# Side-chain swaps in a nanobody designed against a DUF5615 protein

The target was a bacterial DUF5615 domain-containing protein.

Target sequence: MKIKLDENLPVSLAVALRQLGHDTDTVADENLCGCPDDAVWQGAQGEGRFLVTQDLDFSDARRFTPGTHAGILLLRLKEPGMTALEGHVLRLFRNEPVETWSGRLVIATDLKLRLR

Starting nanobody sequence: QVQLQESGGGLVQAGGSLRLSCAKSGRTISYAAIGWFRQAPGKEREFVAAISRSGDWTNYADSVKGRFTILRDKGMNTAYLQMNSLEPEDTAVYYCAAIQYYIRRGIQEFFWGQGTQVTVSS

A model of the two together, with the target as the first chain:
Amino acid sequence: MKIKLDENLPVSLAVALRQLGHDTDTVADENLCGCPDDAVWQGAQGEGRFLVTQDLDFSDARRFTPGTHAGILLLRLKEPGMTALEGHVLRLFRNEPVETWSGRLVIATDLKLRLR
Amino acid sequence: QVQLQESGGGLVQAGGSLRLSCAKSGRTISYAAIGWFRQAPGKEREFVAAISRSGDWTNYADSVKGRFTILRDKGMNTAYLQMNSLEPEDTAVYYCAAIQYYIRRGIQEFFWGQGTQVTVSS
Repeated sequence: MKIKLDENLPVSLAVALRQLGHDTDTVADENLCGCPDDAVWQGAQGEGRFLVTQDLDFSDARRFTPGTHAGILLLRLKEPGMTALEGHVLRLFRNEPVETWSGRLVIATDLKLRLR
Repeated sequence: QVQLQESGGGLVQAGGSLRLSCAKSGRTISYAAIGWFRQAPGKEREFVAAISRSGDWTNYADSVKGRFTILRDKGMNTAYLQMNSLEPEDTAVYYCAAIQYYIRRGIQEFFWGQGTQVTVSS
């Protein structure tokens, strides 16, 4: 699947997801590529990539109509160190049917997975 | 701005089929997906189906899964909704929409067509 990693996620996570066969892009890499017109770059980045984020601004499901987006994984770990974040995301991608998450808000805590 | 025009609506008997078309024209803008929505009399507009610009994903409302198929042509100027096994409950005005995402701002925007009437009789 096509994935977008939000800021402050481990760079090694992008590499690992690519090794699993996912076309993975990061917000950090986009910030380093220069200063094109924001509307043009936002349009190119708006290819409907599955988003992996820790940003609680994405926790409000009412702002994202179900079925109309590529899906959002919101990570809410108690201790979100880089190793924990990478380990948790890779465990989910190996063990869960992530291709069925299109159009869904998926909230992952240390112990639970909720789909909205 | 983007201009969307639906066609293919009409009257059909229960169990029948229709194919809706959504032609995109006018000024070109980027979009992430094209979707179909419907609004029955006295109800809110509801999601039916969506397909990404690249074709990498499709999504369907539970009420239409297995009966409706969303498609696009290679030119990406036209999207289709193939509706099979139609039921009277599918009676609605069907709208297509171009959907844009602004990931850094967490915002979706919708550019709506005018709608086409689908009526399914018993």

All complexes were modelled, so both structures and binding outcomes were predictions rather than measurements.

## 1. R104S+Q108E

Under R104S+Q108E, the predicted interface became stronger, and this variant became the parent for subsequent swaps. In the binder's CDR3, R104 had made no steady contact, whereas S104 hydrogen-bonded to target D38. E108 stayed against target F64 and traded the glutamine's bonds to target T68 for additional contact with T65. The binder's CDR2 gained hydrogen bonds to the target backbone at G46 and E47 but lost those to H69 and S102. Neither swap could be credited alone.

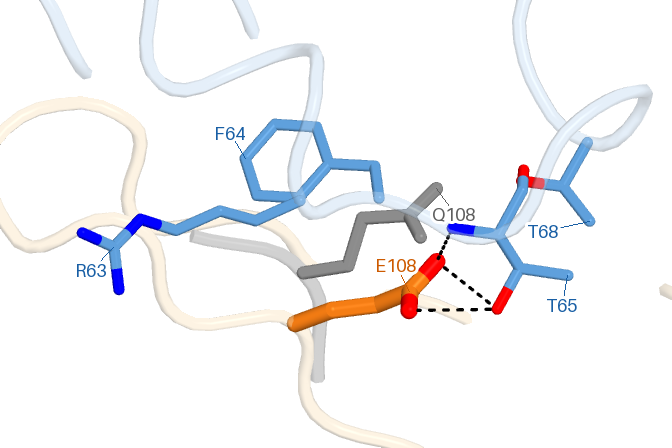
Q108E near target F64, T65 and T68, with the old binder laid onto the new pose (old side chain gray, new one orange, target residues blue). In every panel, a dashed line is a polar contact in that particular model; some don't hold up in repeat predictions, and the text doesn't count them.

## 2. R53P+I99V

In the R53P+I99V variant, the predicted interaction was greatly weakened, and no reliable pose emerged. In the parent, R53 of CDR2 had formed a backbone-to-backbone hydrogen bond with target G46, and I99 of CDR3 had rested on target T68. Proline may have distorted CDR2, or valine may have been too short.

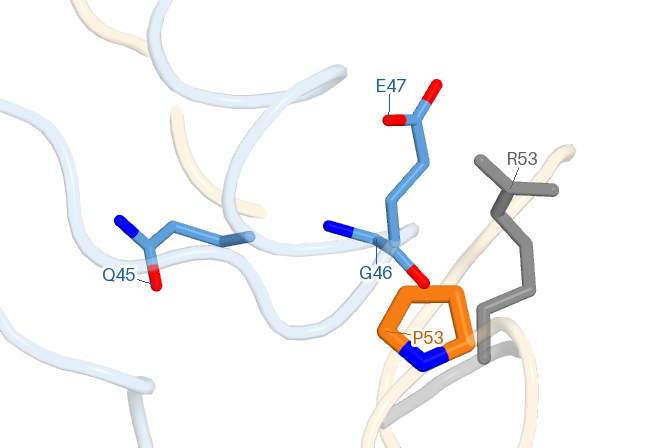
R53P overlaid on the parent's pose beside target Q45, G46 and E47.

## 3. S54T+F110L

For S54T+F110L, predicted binding moved downward. T54 in CDR2 kept the serine's bonds to target G46 and its packing against E47, but lost the hydrogen bond to the E47 backbone. In CDR3, F110 had grazed target T65, and leucine made no lasting contact. Either loss could have contributed.

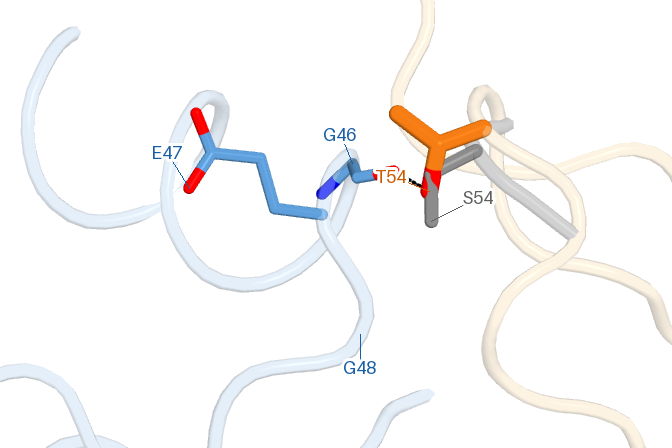
S54T beside target G46, E47 and G48.

## 4. R53N+G106Q

Swapping in R53N+G106Q left a much weaker predicted binder. N53 retained the arginine's contacts with target G46. In CDR3, Q106 hydrogen-bonded to target D60 and R63, which glycine had only brushed, and binder Q100 gained packing against target Q42. These contacts did not explain the decline.

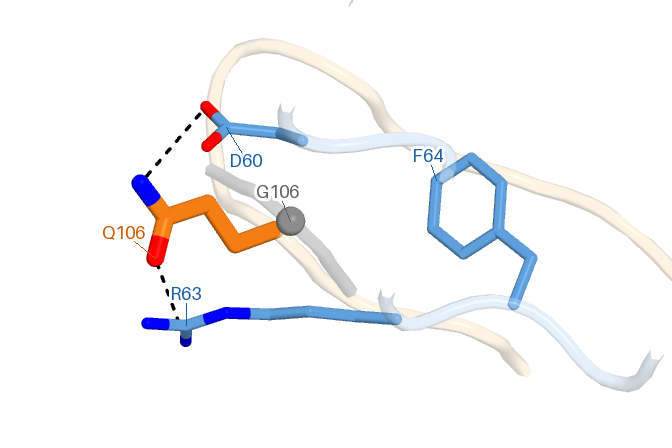
G106Q beside target D60, R63 and F64.

## 5. R53G+S104A+G106T

Under R53G+S104A+G106T, the modelled interface became far weaker, and the binder could not be placed with confidence. Alanine removed the hydroxyl that had bonded to target D38. Glycine may have loosened CDR2 beside target G46, while threonine may have crowded target D60, R63 and F64.

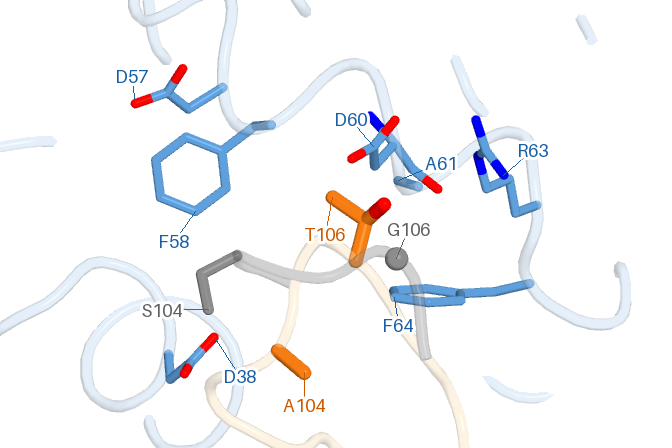
G106T+S104A overlaid on the parent's pose near target D38, D60, R63 and F64.

## 6. Y101P

In the Y101P variant, the computed interaction was sharply weakened, leaving no trustworthy pose. Y101 in CDR3 had packed against target W41 and F64 and hydrogen-bonded to T68, while its backbone bonded to target Q42. Proline removed the aromatic ring and restricted the backbone, probably costing both packing and loop shape.

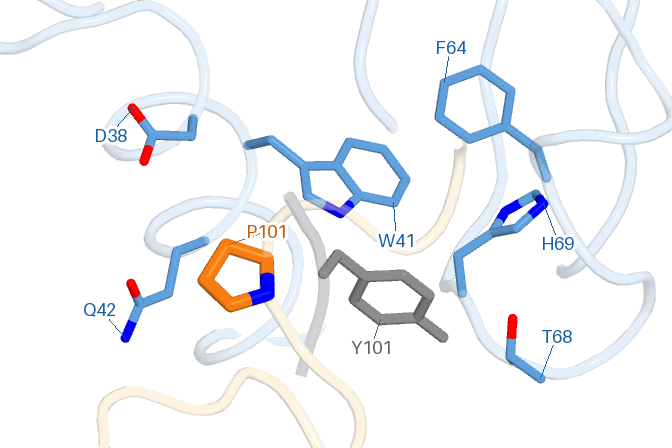
Y101P among target W41, Q42, F64 and T68.

## 7. S52P+Y102R+E108S

With S52P+Y102R+E108S, predicted binding fell steeply, and the binder's placement was uncertain. S52 in CDR2 had skimmed target Q45 to G48, and Y102 in CDR3 had grazed target D38. Serine at binder position 108 may have been too short to reach target F64 and T65, and proline may have bent CDR2. Any attraction between the new arginine and target D38 was evidently insufficient to compensate.

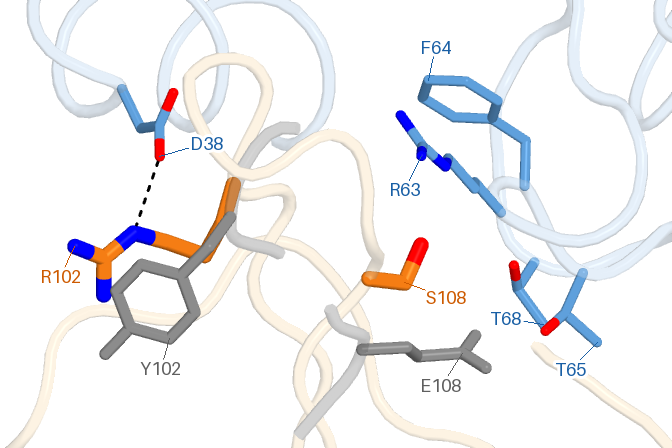
E108S+Y102R near target D38, F64 and T65.

## 8. A33S+I99G+S104D

Swapping in A33S+I99G+S104D gave a far weaker predicted binder with no dependable pose. A33 in CDR1 had lightly touched target T68, and glycine removed the I99 side chain that packed there. Aspartate replaced a hydrogen-bond partner of target D38 with a potentially repulsive charge. The individual effects remained unresolved.

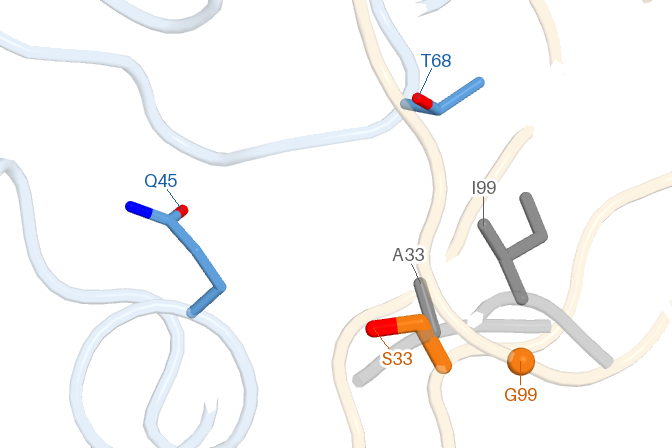
A33S+I99G overlaid on the parent's pose beside target Q45 and T68.

## 9. D56W+I99Q+E108S

Under D56W+I99Q+E108S, the predicted interface became much weaker, and no convincing complex formed. D56 in CDR2 had made a salt bridge with target K2, which neutral tryptophan could not reproduce. The other swaps replaced side chains that had packed against target T68, F64 and T65, so the loss could not be assigned to the salt bridge alone.

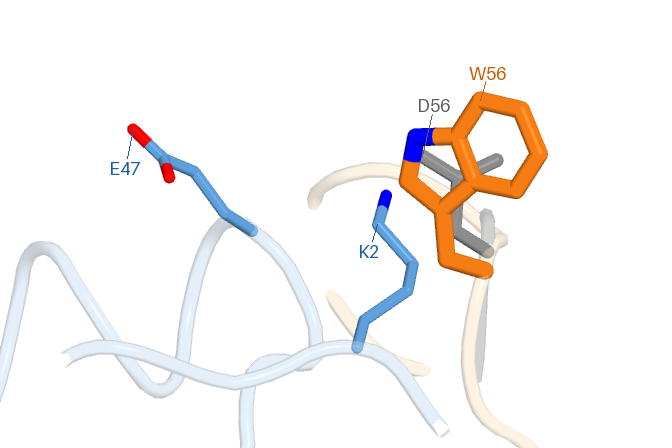
D56W overlaid on the parent's pose near target K2 and E47.

## 10. S52Q

In the S52Q variant, the modelled interaction was severely weakened, with no reliable pose. The binder's serine had made only glancing contact with target Q45, G46, E47 and G48. Glutamine is also polar but longer, so the result suggested that there was little spare room at this CDR2 position.

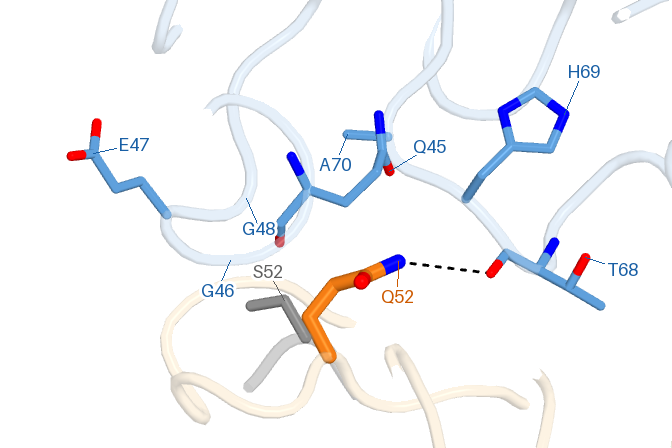
S52Q beside target Q45, G46, E47 and G48.

## 11. S30D+Y101I+E108Q

For S30D+Y101I+E108Q, the direction of predicted binding was sharply downward. Binder I101 reached target Q45 but lost the tyrosine's contacts with W41, F64 and T68. D30 in CDR1 engaged target Q42, which serine had only brushed, and Q108 gained bonds to target R63 and T68 while losing one to T65. Elsewhere, CDR3 gained packing and CDR2 lost contacts with target E47 and T68. Loss of the aromatic ring was a plausible cause, although it was not isolated.

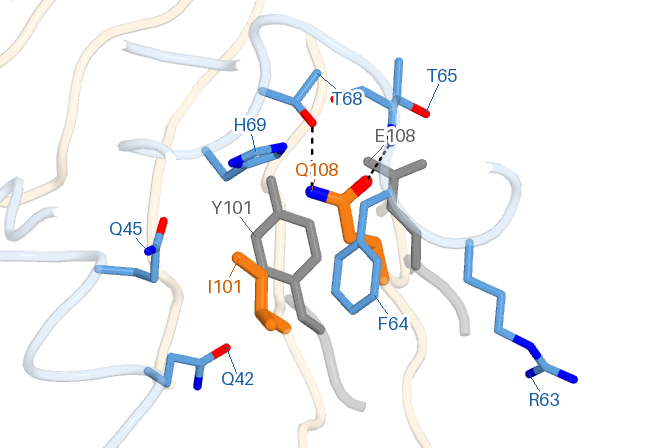
Y101I+E108Q near target Q42, Q45, F64, T65 and T68.

## 12. I99N+Y102H+I103F

Swapping in I99N+Y102H+I103F produced a much weaker predicted binder whose position was unresolved. I103 in CDR3 had nestled among target D37, D38, W41, F58, D60, A61 and F64, where phenylalanine may not have fitted. Asparagine also made the side chain facing target T68 polar, while histidine replaced a tyrosine that had scarcely reached target D38.

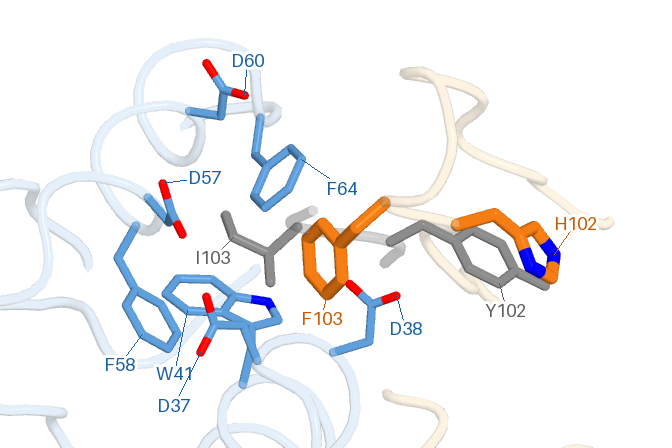
I103F+Y102H overlaid on the parent's pose near target D38, W41, F58 and F64.

## 13. Y101W

Under Y101W, the predicted interface became stronger, and this variant replaced variant 1 as the parent. Tryptophan kept the packing against target W41 and F64 and the backbone bond to Q42, and extended its packing to Q45, T68 and H69. The tyrosine's hydrogen bonds to target T68 disappeared, suggesting that a broader aromatic surface was worth more here than the hydroxyl.

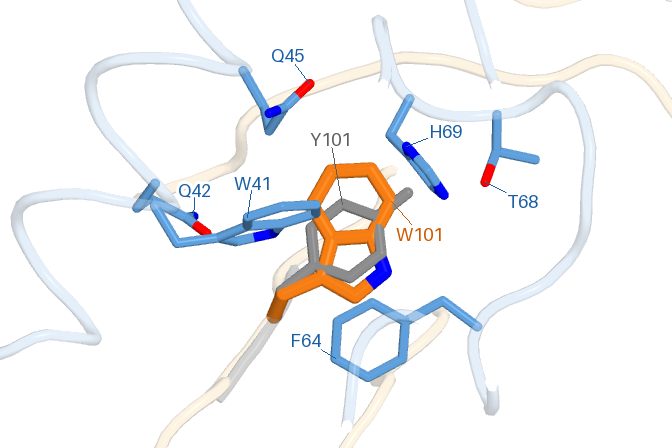
Y101W among target W41, Q45, F64, T68 and H69.

## 14. A32Y+R53S+I103R

In the A32Y+R53S+I103R variant, the computed interaction was greatly weakened, and no credible pose remained. A32 in CDR1 had packed against target Q45, where tyrosine may have been too bulky, and binder R53 had lain against target G46. Despite the target aspartates nearby, arginine at binder position 103 was probably a poor match for the rings of target W41, F58 and F64.

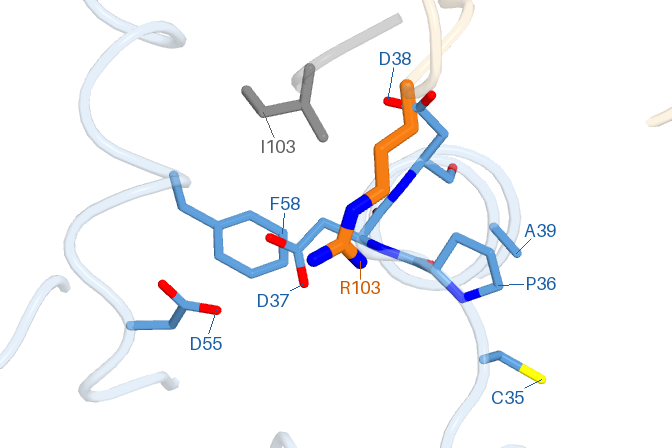
I103R overlaid on the parent's pose near target D37, D38 and F58.

## 15. A32N+R105S

With A32N+R105S, predicted binding dropped steeply, and the binder could not be docked reliably. Asparagine enlarged the small side chain that had sat against target Q45. R105 in CDR3 had only skimmed target D60, but its charge may have complemented that acidic region. Either crowding or lost attraction could have been responsible.

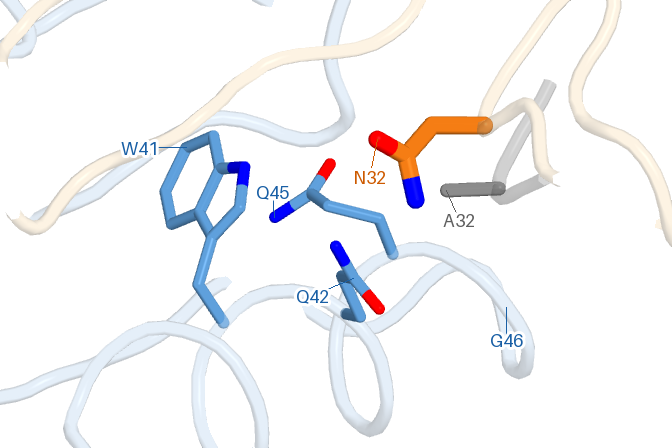
A32N beside target W41, Q42, Q45 and G46.

## 16. Y102D

Swapping in Y102D left a weaker predicted binder. The tyrosine had grazed target D38, whereas aspartate placed a second negative charge close to it. Binder I103 also lost its packing against target D60. Charge repulsion was a likely contributor.

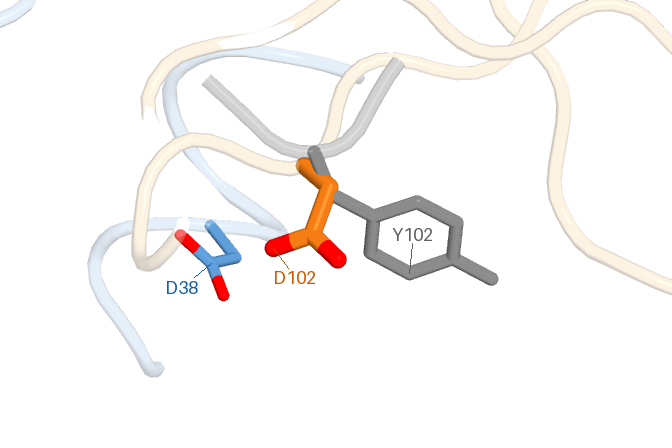
Y102D beside target D38.

## 17. R53Q+W101Y

Under R53Q+W101Y, the modelled interface became far weaker. Restoring tyrosine recovered the hydrogen bonds to target T68 but gave up packing against Q45 and T68, reversing the favorable swap of variant 13. Binder Q53 kept the arginine's contacts with target G46, so any additional cost of that swap was not visible in the contacts.

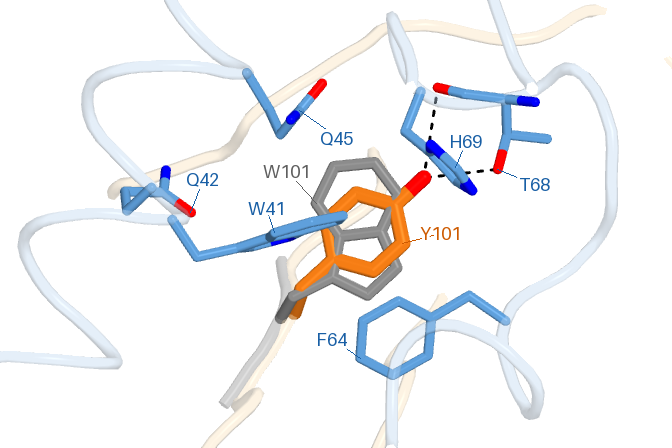
W101Y among target W41, Q45, F64, T68 and H69.

## 18. A33I+N59S+Y102D

In the A33I+N59S+Y102D variant, the predicted interaction was strengthened, and all three swaps were kept. I33 in CDR1 packed against target Q45 and H69, whereas alanine had only brushed T68. S59 in CDR2 preserved the bond to the target G67 backbone and added packing there. Binder E108 gained a bond to target T68, while W101 lost its packing on that residue and its backbone bond to target Q42.

As in variant 16, binder D102 lay near target D38, and binder I103 lost its packing against target D60. Because Y102D alone had been unfavorable, the gain presumably came from A33I, N59S or both.

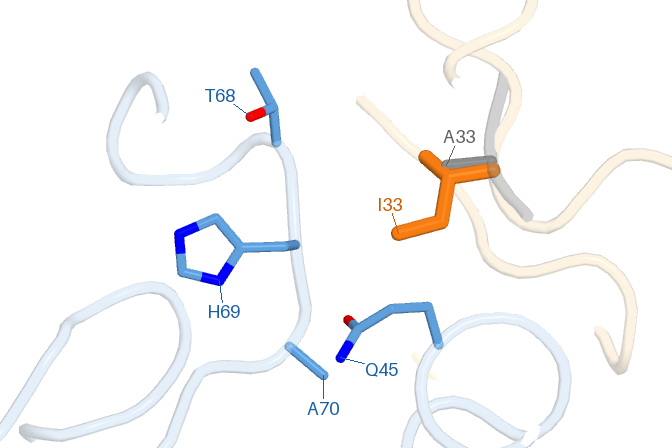
A33I beside target Q45, T68, H69 and A70.

## Overall result

Variant 18 was the best design, carrying A33I+N59S+Y101W+Y102D+R104S+Q108E. Its predicted binding was far better than that of the starting nanobody, although its interface was modelled with only moderate confidence.

Final sequence: QVQLQESGGGLVQAGGSLRLSCAKSGRTISYAIIGWFRQAPGKEREFVAAISRSGDWTSYADSVKGRFTILRDKGMNTAYLQMNSLEPEDTAVYYCAAIQWDISRGIEEFFWGQGTQVTVSS

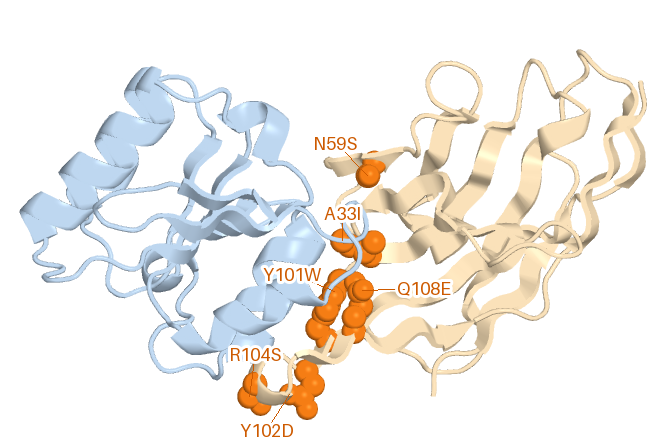
The final complex, with the target pale blue, the binder pale orange and the side chains that differ from the start as orange spheres.

## What the predictions favored

The clearest preference was for a large aromatic side chain at binder position 101, against target W41 and F64. In single swaps, tryptophan outperformed tyrosine, and proline fared far worse. The best design also placed aliphatic side chains nearby: I103 against target W41, F58 and F64, I99 against target T68, and I33 against target Q45 and H69. These three positions were changed only in combinations, so their requirements were less certain.

Around this core, the favored binder used S54 and S59 to hydrogen-bond to the target backbone, D56 to pair with target K2, and E108 to engage target F64, T65 and T68. Its aromatic F47 and W57 packed around target G67 but were never varied. Every variant that replaced binder R53 fared far worse, though always alongside other swaps, making arginine the cautious choice.

The predictions favored keeping binder position 52 small and, more tentatively, position 32 as well. They argued against proline in the contacting loops, bulkier or charged replacements for binder I103, and an acidic side chain beside target D38, even though the best design tolerated one at position 102.